Nanobody substitutions at the interface with Arabidopsis LURP-one-related 7

The target was protein LURP-one-related 7 from Arabidopsis thaliana.

Target sequence: MADSETPYHPDPEDLRRIPVDLFASKKLPGLSSGDLGFADSSEHLVFILRKSSSSLKSLLDSSGVPLFSISRLHNGVWELHKGDVEKRKDLVLTVKRTSKRFSKTESEVSFAGESSENLVIKGVPFQKSCTIYSQDSIVAQTSLMYKLRQIYVGRSKFRLTIFPGSIDHSLVVAMVAIFLQG

Starting nanobody sequence: ELQLVESGGGLVQAGGSLTVSCAASGFTFDDYAMGWSRQAPGKERELVAGITSGGSTYYADTVKGRFTISRDNAKNTLYLQMNSLKPEDTAMYYCAADQYWDSSGYEYFDYWGQGTQVTVSG

The two are predicted to dock like this:
């Protein structure tokens, strides 16, 4: 007689982990004109996206320290490097569009120097629609902040939800930034 | 200084076609997401179509299949080809630009042109 093989016992650490929301906005305390900020639910700045040149952008921490540089190549491939745009360090990942059907786009993220699985990003870039998958699991997802005639949902332009997992939040933000531009 | 100048508007019969253009200057055109919004008298501004710096497009349901947005980065020009025009398409059409991906509403664009009038009769 086959019985229930193994009782499901969720890891207590998993049960205490919750998704993190970041809110993208151009108007936040401490944000310079021309920058795009990613803030927590209390409007505390967490990351800053800054244009360095026509083909180069920087992702900075809340103190303005460069974390990554984002560059677009002629063939439409995007590269993410550690460090400042002027002193770029190691290549971290590339993002390449693999499908475009009308408004829907798919892209693949390939990590440099790792044997880990590639990630897939799907969505509608212009509408800020973006979901990042690791195989069958959702790593992160954007939600639109709709503006209703009588009701506004916050001051942010879109919300990025990052689900519990092993991928650094700054890498998730960089991938979203790349996808929504391309 | 960033400038956007629309042209090509006019009077057209229902069922007809029209192309509006937007000439851009004062910035690196390739870096910007671009869009067309429209506003009819007494109505709120409506995002009609958009295109990212990488070329991905968006269309409002009201124009999907009839309108085509395109960009010519060599000429710093944005286009909107409008086919099968209806009287409901009558509006002032505005070109807009945004360096970042904030396009869930037309008022989120950083820069706007002066508009070009499209009037569809019949």
């Amino acid at each position: 007689m086959a019985d229930s093989e193994t009782p499901y016992h969720p890891d207590p650490e998993d049960l205490r982990r919750i998704p993190v929301d970041l809110f993208a906005s151009k108007k936040l305390p401490g944000l310079s004109s021309g920058d795009l900020g990613f803030a927590d639910s209390s409007e505390h700045l967490v990351f800053i996206l800054r244009k360095s040149s026509s083909s180069l952008k920087s992702l900075l921490d809340s103190s303005g320290v460069p974390l990554f540089s984002i560059s677009r190549l002629h063939n439409g491939v995007w590269e993410l490097h550690k460090g400042d745009v002027e002193k770029r360090k190691d290549l971290v990942l590339t993002v390449k569009r693999t499908s475009k059907r009308f408004s829907k786009t798919e892209s693949e993220v390939s990590f440099a120097g790792e044997s880990s699985e590639n990630l897939v990003i799907k969505g509608v870039p212009f509408q800020k629609s973006c979901t990042i998958y690791s195989q069958d699991s959702i790593v992160a997802q954007t939600s639109l902040m709709y503006k209703l005639r009588q009701i506004y949902v916050g001051r942010s332009k879109f919300r990025l939800t990052i689900f519990p997992g092993s991928i650094d939040h700054s890498l998730v933000v960089a991938m979203v930034a790349i996808f929504l531009q391309g | 200084e960033l400038q956007l100048v629309e042209s090509g508007g006019g009077l057209v019969q229902a069922g007809g076609s029209l192309t509006v253009s937007c000439a851009a200057s004062g910035f690196t055109f390739d870096d910007y997401a671009m869009g067309w919004s429209r506003q009819a008298p007494g109505k709120e501004r409506e995002l009609v179509a958009g295109i990212t710096s990488g070329g991905s497009t968006y269309y409002a349901d009201t124009v999907k299949g009839r309108f085509t947005i395109s960009r010519d980065n060599a000429k710093n020009t944005l286009y909107l080809q409008m086919n099968s025009l209806k009287p409901e398409d009558t509006a002032m059409y505005y070109c807009a630009a945004d360096q970042y991906w904030d396009s869930s509403g037309y008022e989120y664009f950083d820069y706007w042109g002066q508009g070009t009038q499209v009037t569809v009769s019949g």

All structures and binding outcomes were predicted by computation, and none was measured experimentally.

The first mutant carried W101->Y, S103->W and Y106->S in the nanobody's CDR3 and was predicted to bind worse than the starting design. Binder W101 had occupied a largely hydrophobic pocket formed by target L36, L49, K128, F158, A177, L180 and Q181, whereas the other two positions had made little or no contact. The mutant could not be placed reliably, so the cause remained open, and the starting sequence stayed as the working design.

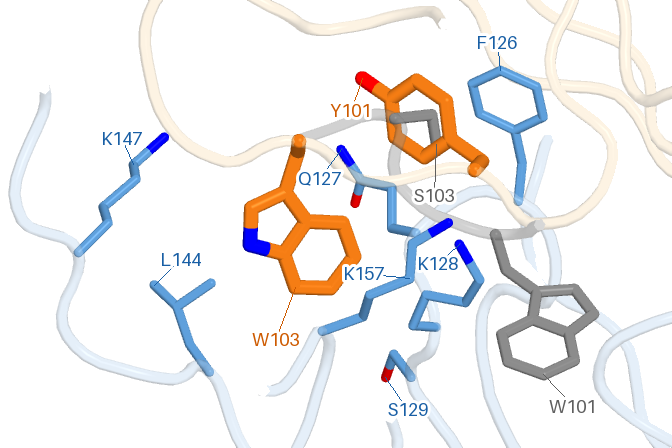
W101->Y and S103->W near target F126, K128 and L144, with the old binder overlaid on the new pose, old side chains in gray, new ones in orange and target residues in blue. Throughout, dashed lines are the polar contacts of just the one model drawn; a bond that most other predictions lack is treated as absent in the text.

Combining D31->Y in CDR1 with G50->L and S53->E in CDR2 was predicted to diminish binding greatly. Binder D31 had formed a salt bridge with target K51, binder G50 had grazed target F126, and binder S53 had hydrogen-bonded to the backbone of target Q181. Lost charge pairing or crowding by leucine may have contributed, but the new geometry was uncertain. The mutant was discarded.

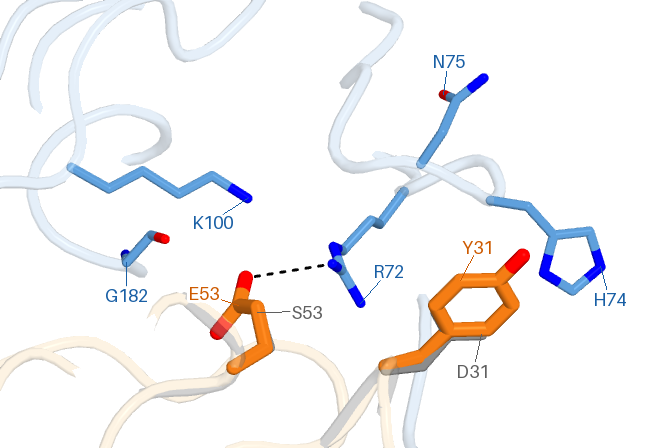
D31->Y and S53->E with target R72, H74 and K100, the old binder overlaid on the new pose.

A mutant with G55->D in CDR2 and W101->Y and Y106->W in CDR3 was predicted to bind better. The backbone of binder D55 hydrogen-bonded to target K100, which glycine had only brushed. Binder Y101 rested against target F126 and K128, giving up most of the pocket, and binder W106 made no lasting contact. These contacts did not readily explain the gain. All three substitutions entered the working design.

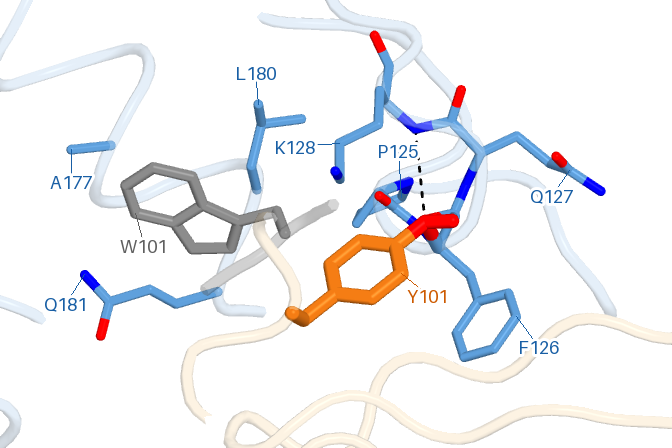
W101->Y among target F126, K128, L180 and Q181.

G54->S in CDR2 with S104->E in CDR3 gave a mutant predicted to bind far worse, and neither was kept. Binder G54 had used its backbone to hydrogen-bond with target R97 and Q181, while binder S104 had only skimmed target K157. Such close backbone pairing may favor glycine, although the paired change and the lack of a dependable structure left this unproven.

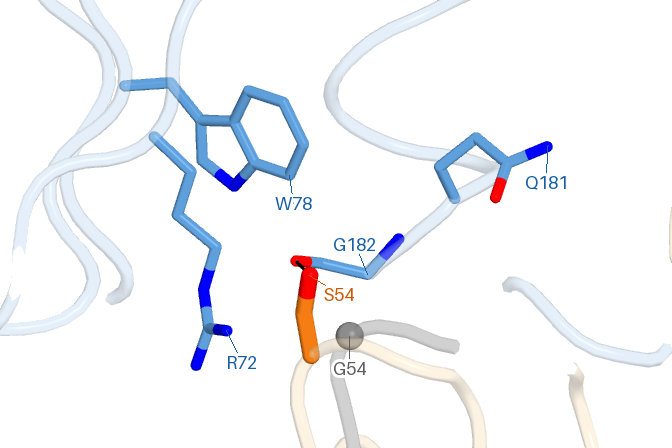
G54->S beside target R72, W78, Q181 and G182.

The next mutant joined Y100->W in CDR3 to the reversions D55->G and W106->Y, and it was predicted to bind worse. Binder Y100 had lain against target K26, G34, D35, L36 and K51, with a hydrogen bond to the G34 backbone. No trustworthy placement emerged, and the larger ring's effect could not be separated from those of the reversions. The working design was unchanged.

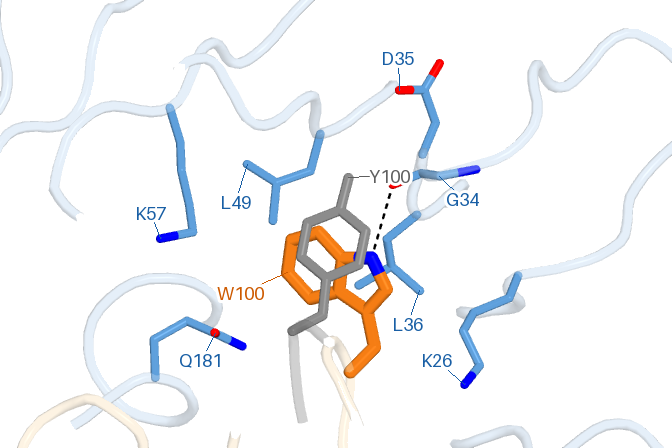
Y100->W near target K26, G34, D35 and L36.

Pairing D55->G with the framework substitutions T62->S and K64->E was predicted to diminish binding. Binder K64 had leaned on target F102, binder D55 had bonded to target K100, and binder T62 had lacked a steady partner. Glutamate offers a shorter, oppositely charged chain to the aromatic ring, which may have mattered, but the model was too uncertain to show it. None was retained.

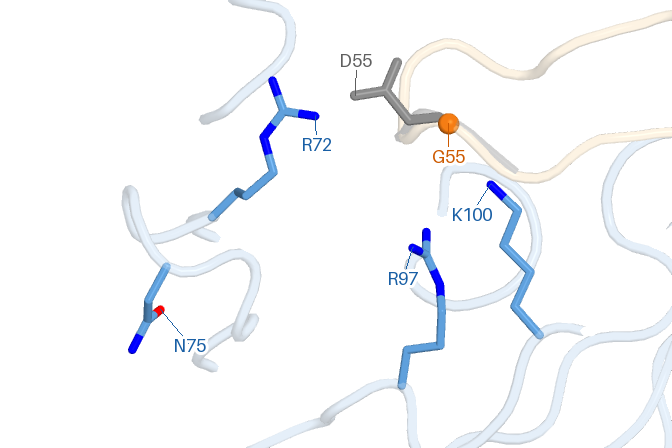
D55->G near target R72, N75, R97 and K100.

With D55->G, Y101->F and D102->G, the nanobody was predicted to bind far better, and this became the working design. Binder F101 sat in the pocket between target strand residues L36 and F158 and helix residues A177, L180 and Q181, also touching target K128. Binder G102 gave up the aspartate's salt bridge to target K26 but made a backbone hydrogen bond to target K128. Binder G55 kept the backbone bond to target K100, which therefore did not require aspartate. Binder Q99 and Y108 also gained hydrogen bonds to target G34 and K26, respectively. A ring without a hydroxyl, next to a flexible glycine, plausibly settled more easily into the hydrophobic pocket.

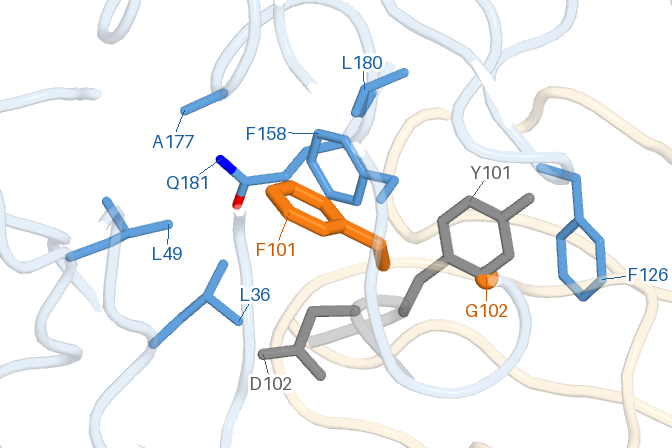
Y101->F and D102->G with target L36, F158, A177, L180 and Q181.

The CDR3 substitutions Y100->F, F101->Y and G102->D were together predicted to diminish binding sharply and were dropped. Binder Y100 had hydrogen-bonded to the target backbone at G34, L49 and K51. The mutant removed that residue's hydroxyl, added one to the pocket-filling ring and replaced the adjacent glycine. Any of these could have contributed, and the new contacts could not be assigned.

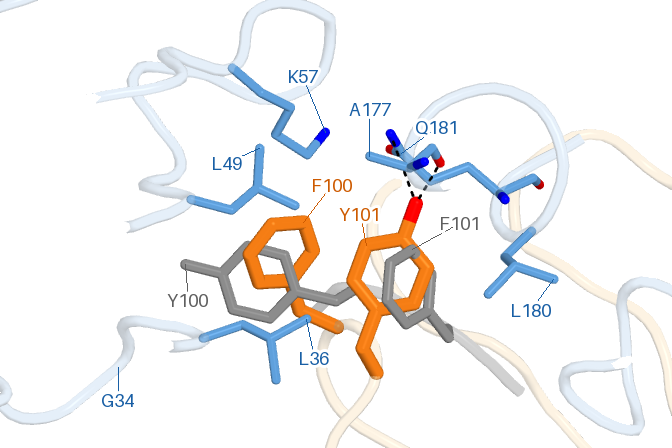
F101->Y and Y100->F among target G34, L36, L49 and L180.

A mutant bearing A33->T in CDR1 and G102->D was predicted to bind much worse and was set aside. Binder A33 had made no persistent contact, whereas the backbone of binder G102 had bonded to target K128. This pointed toward position 102, although without a reliable structure an indirect effect of threonine remained possible.

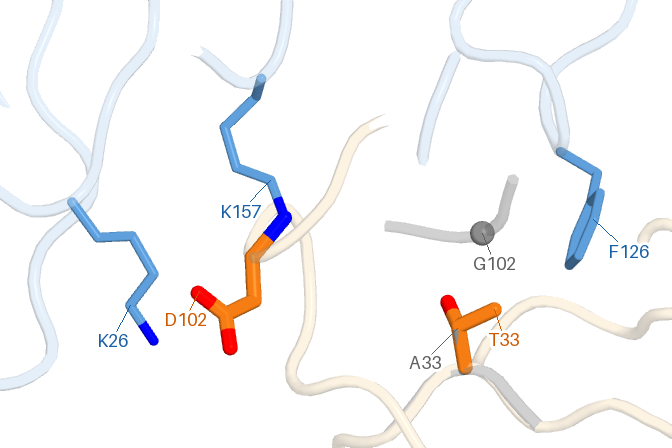
G102->D and A33->T with target K26, F126 and K157, the old binder overlaid on the new pose.

Y100->L together with G102->D was predicted to diminish binding greatly, so the working design stood. Binder Y100 had spread across target G34, D35, L36, L49, K51 and K57. Leucine, smaller and lacking a hydroxyl, might cover this surface less well, but the complex was poorly defined and the aspartate again confounded the comparison.

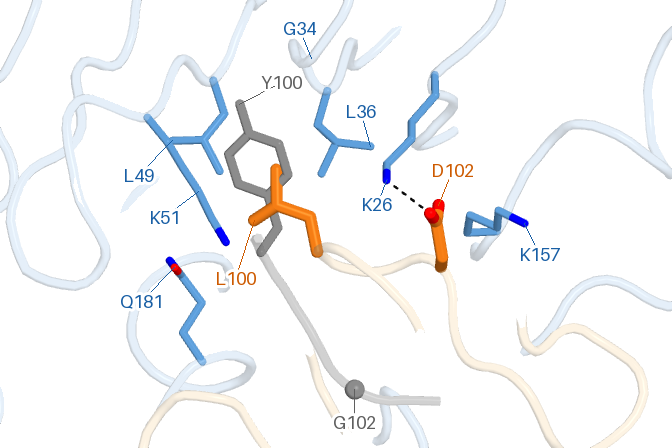
Y100->L and G102->D near target K26, G34, L36, L49 and K51.

The single mutant G102->D was predicted to bind far worse and was rejected. Its contacts were uncertain, but this substitution alone could have accounted for the three preceding losses, which thus said little about their other substitutions. Because binder G102 had engaged target K128 through its backbone, the loop carrying F101 probably depended on glycine's small size or conformational freedom.

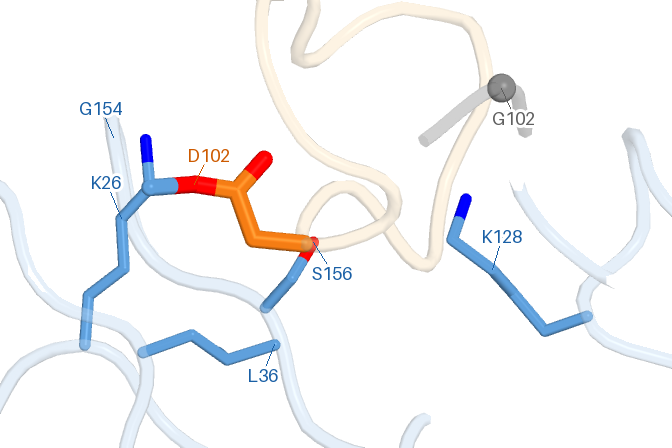
G102->D with target K26, L36 and K128, the old binder overlaid on the new pose.

Introducing S53->E, Y100->W and W106->Y was predicted to boost binding, and all three were carried forward. Binder S53 had made hydrogen bonds with target R72 and Q181, whereas E53 formed salt bridges with target K57 and R72, matching an acid to a basic patch. Binder W100 retained the bond to the target G34 backbone, lost those to L49 and K51, and covered target D35, L36, L49, R50, K51 and K57. Elsewhere, binder D31 traded its salt bridge with target K51 for a backbone hydrogen bond, and binder S104 met target L144. Each substitution had appeared earlier in a discarded mutant, showing how much an outcome depended on the surrounding sequence.

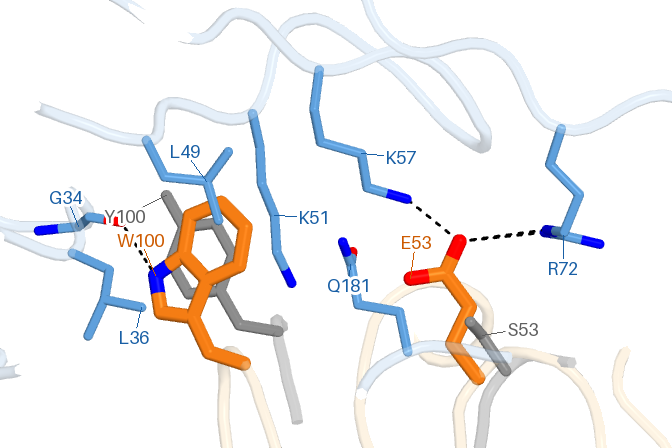
Y100->W and S53->E with target L36, L49, K51, K57 and R72.

The CDR3 pair G102->I and F109->S yielded a mutant predicted to bind far worse, which was not adopted. Binder I102 pressed against target F126, which glycine had only grazed, but binder S109 lost the phenylalanine's contact with that ring. Binder L47 also parted from target F126, and binder T52 and S56 from target P125. Weaker packing around this target loop and a stiffer CDR3 were both plausible causes.

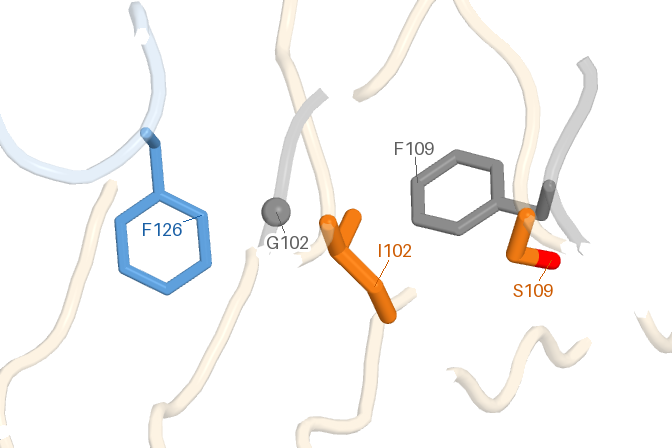
G102->I and F109->S beside target F126.

In CDR2, E53->D with T57->V was predicted to diminish binding. Binder D53 kept the salt bridge to target K57 and touched Q181 but lost R72, suggesting that aspartate was too short to span both basic residues. Binder V57, like the threonine before it, made only marginal contact, and binder F101 lost its contact with target A177. The working design kept E53 and T57.

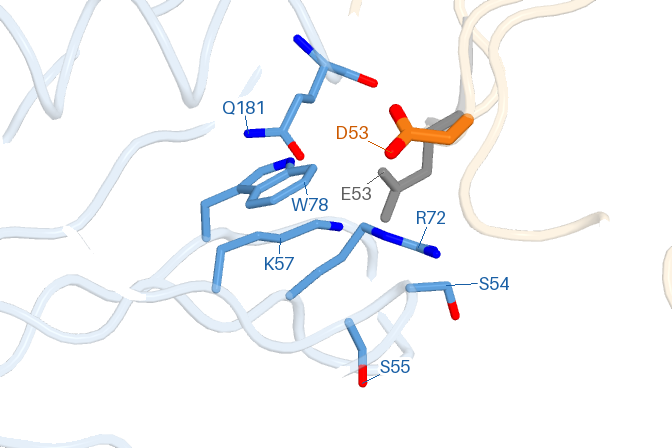
E53->D near target K57, R72 and Q181.

A mutant combining F27->R and G35->A in CDR1 with Y106->W was predicted to bind about as well as the working design and did not replace it. Binder position 27 remained without a steady partner, and position 35 still only brushed target F126. Unlike the tyrosine, binder W106 reached target M145, Y146 and G154. Binder D31 regained its salt bridge to target K51, and binder G55 and T57 bonded to target K100, while binder S104 left target L144. The added contacts brought no net predicted benefit.

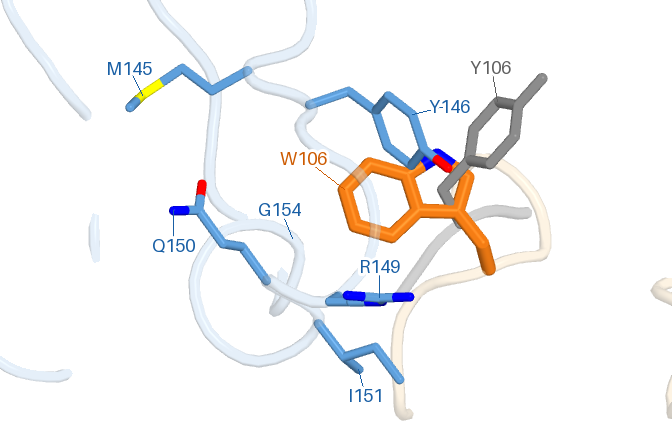
Y106->W with target M145, Y146 and G154.

On their own, F27->R and G35->A were predicted to boost binding slightly, and both were retained. Binder R27 made no stable contact and A35 merely skimmed target F126, but the salt bridge from binder D31 to target K51 returned, perhaps through a small adjustment of CDR1. Comparison with the preceding mutant suggested that tryptophan at binder position 106 offered no advantage here.

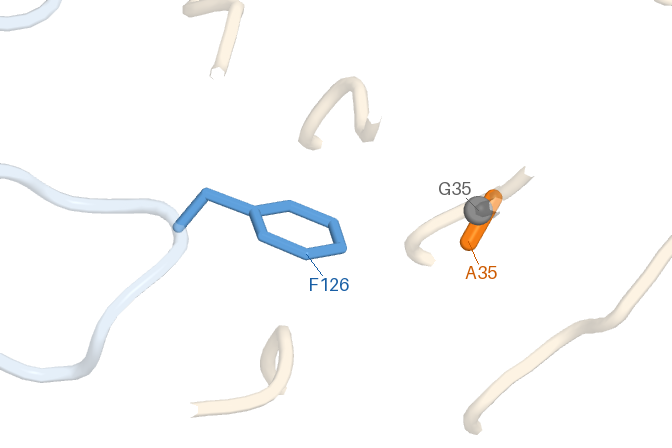
G35->A beside target F126.

This mutant was the best design overall and was predicted to bind far better than the starting nanobody, with a confidently modelled interface. It differed from the start by F27->R, G35->A, S53->E, Y100->W, W101->F and D102->G.

Final nanobody sequence: ELQLVESGGGLVQAGGSLTVSCAASGRTFDDYAMAWSRQAPGKERELVAGITEGGSTYYADTVKGRFTISRDNAKNTLYLQMNSLKPEDTAMYYCAADQWFGSSGYEYFDYWGQGTQVTVSG

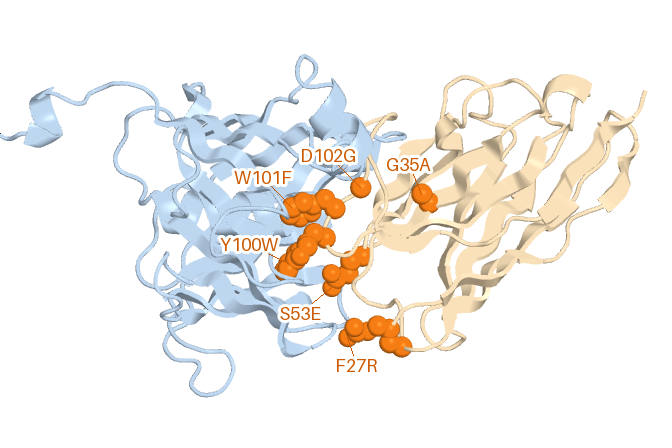
The whole final complex, with the target in pale blue, the binder in pale orange and side chains that differ from the start as orange spheres.

Overall, the predictions favored a binder built around three consecutive CDR3 residues: a broad aromatic ring at 100 across target L36, L49 and K51, phenylalanine at 101 in the pocket beside target F158, A177 and L180, and glycine at 102. Only the glycine's contribution was tested in isolation. In CDR2 they favored glutamate at 53, long enough to reach target K57 and R72, and glycine at 54 against the target Q181 backbone. Binder L47, T52, Y58 and F109 supplied packing around target F126, while acidic side chains met the target's lysines, with binder D31 at K51, D98 and D110 at K26, and E107 at K128. The clearest feature to avoid was aspartate at binder position 102 beside F101. On the weaker evidence of combined substitutions, the predictions also disfavored replacing the binder's glycines at 50 and 54, removing the charge at 31, shortening the acid at 53, adding bulk at 102 or losing the ring at 109.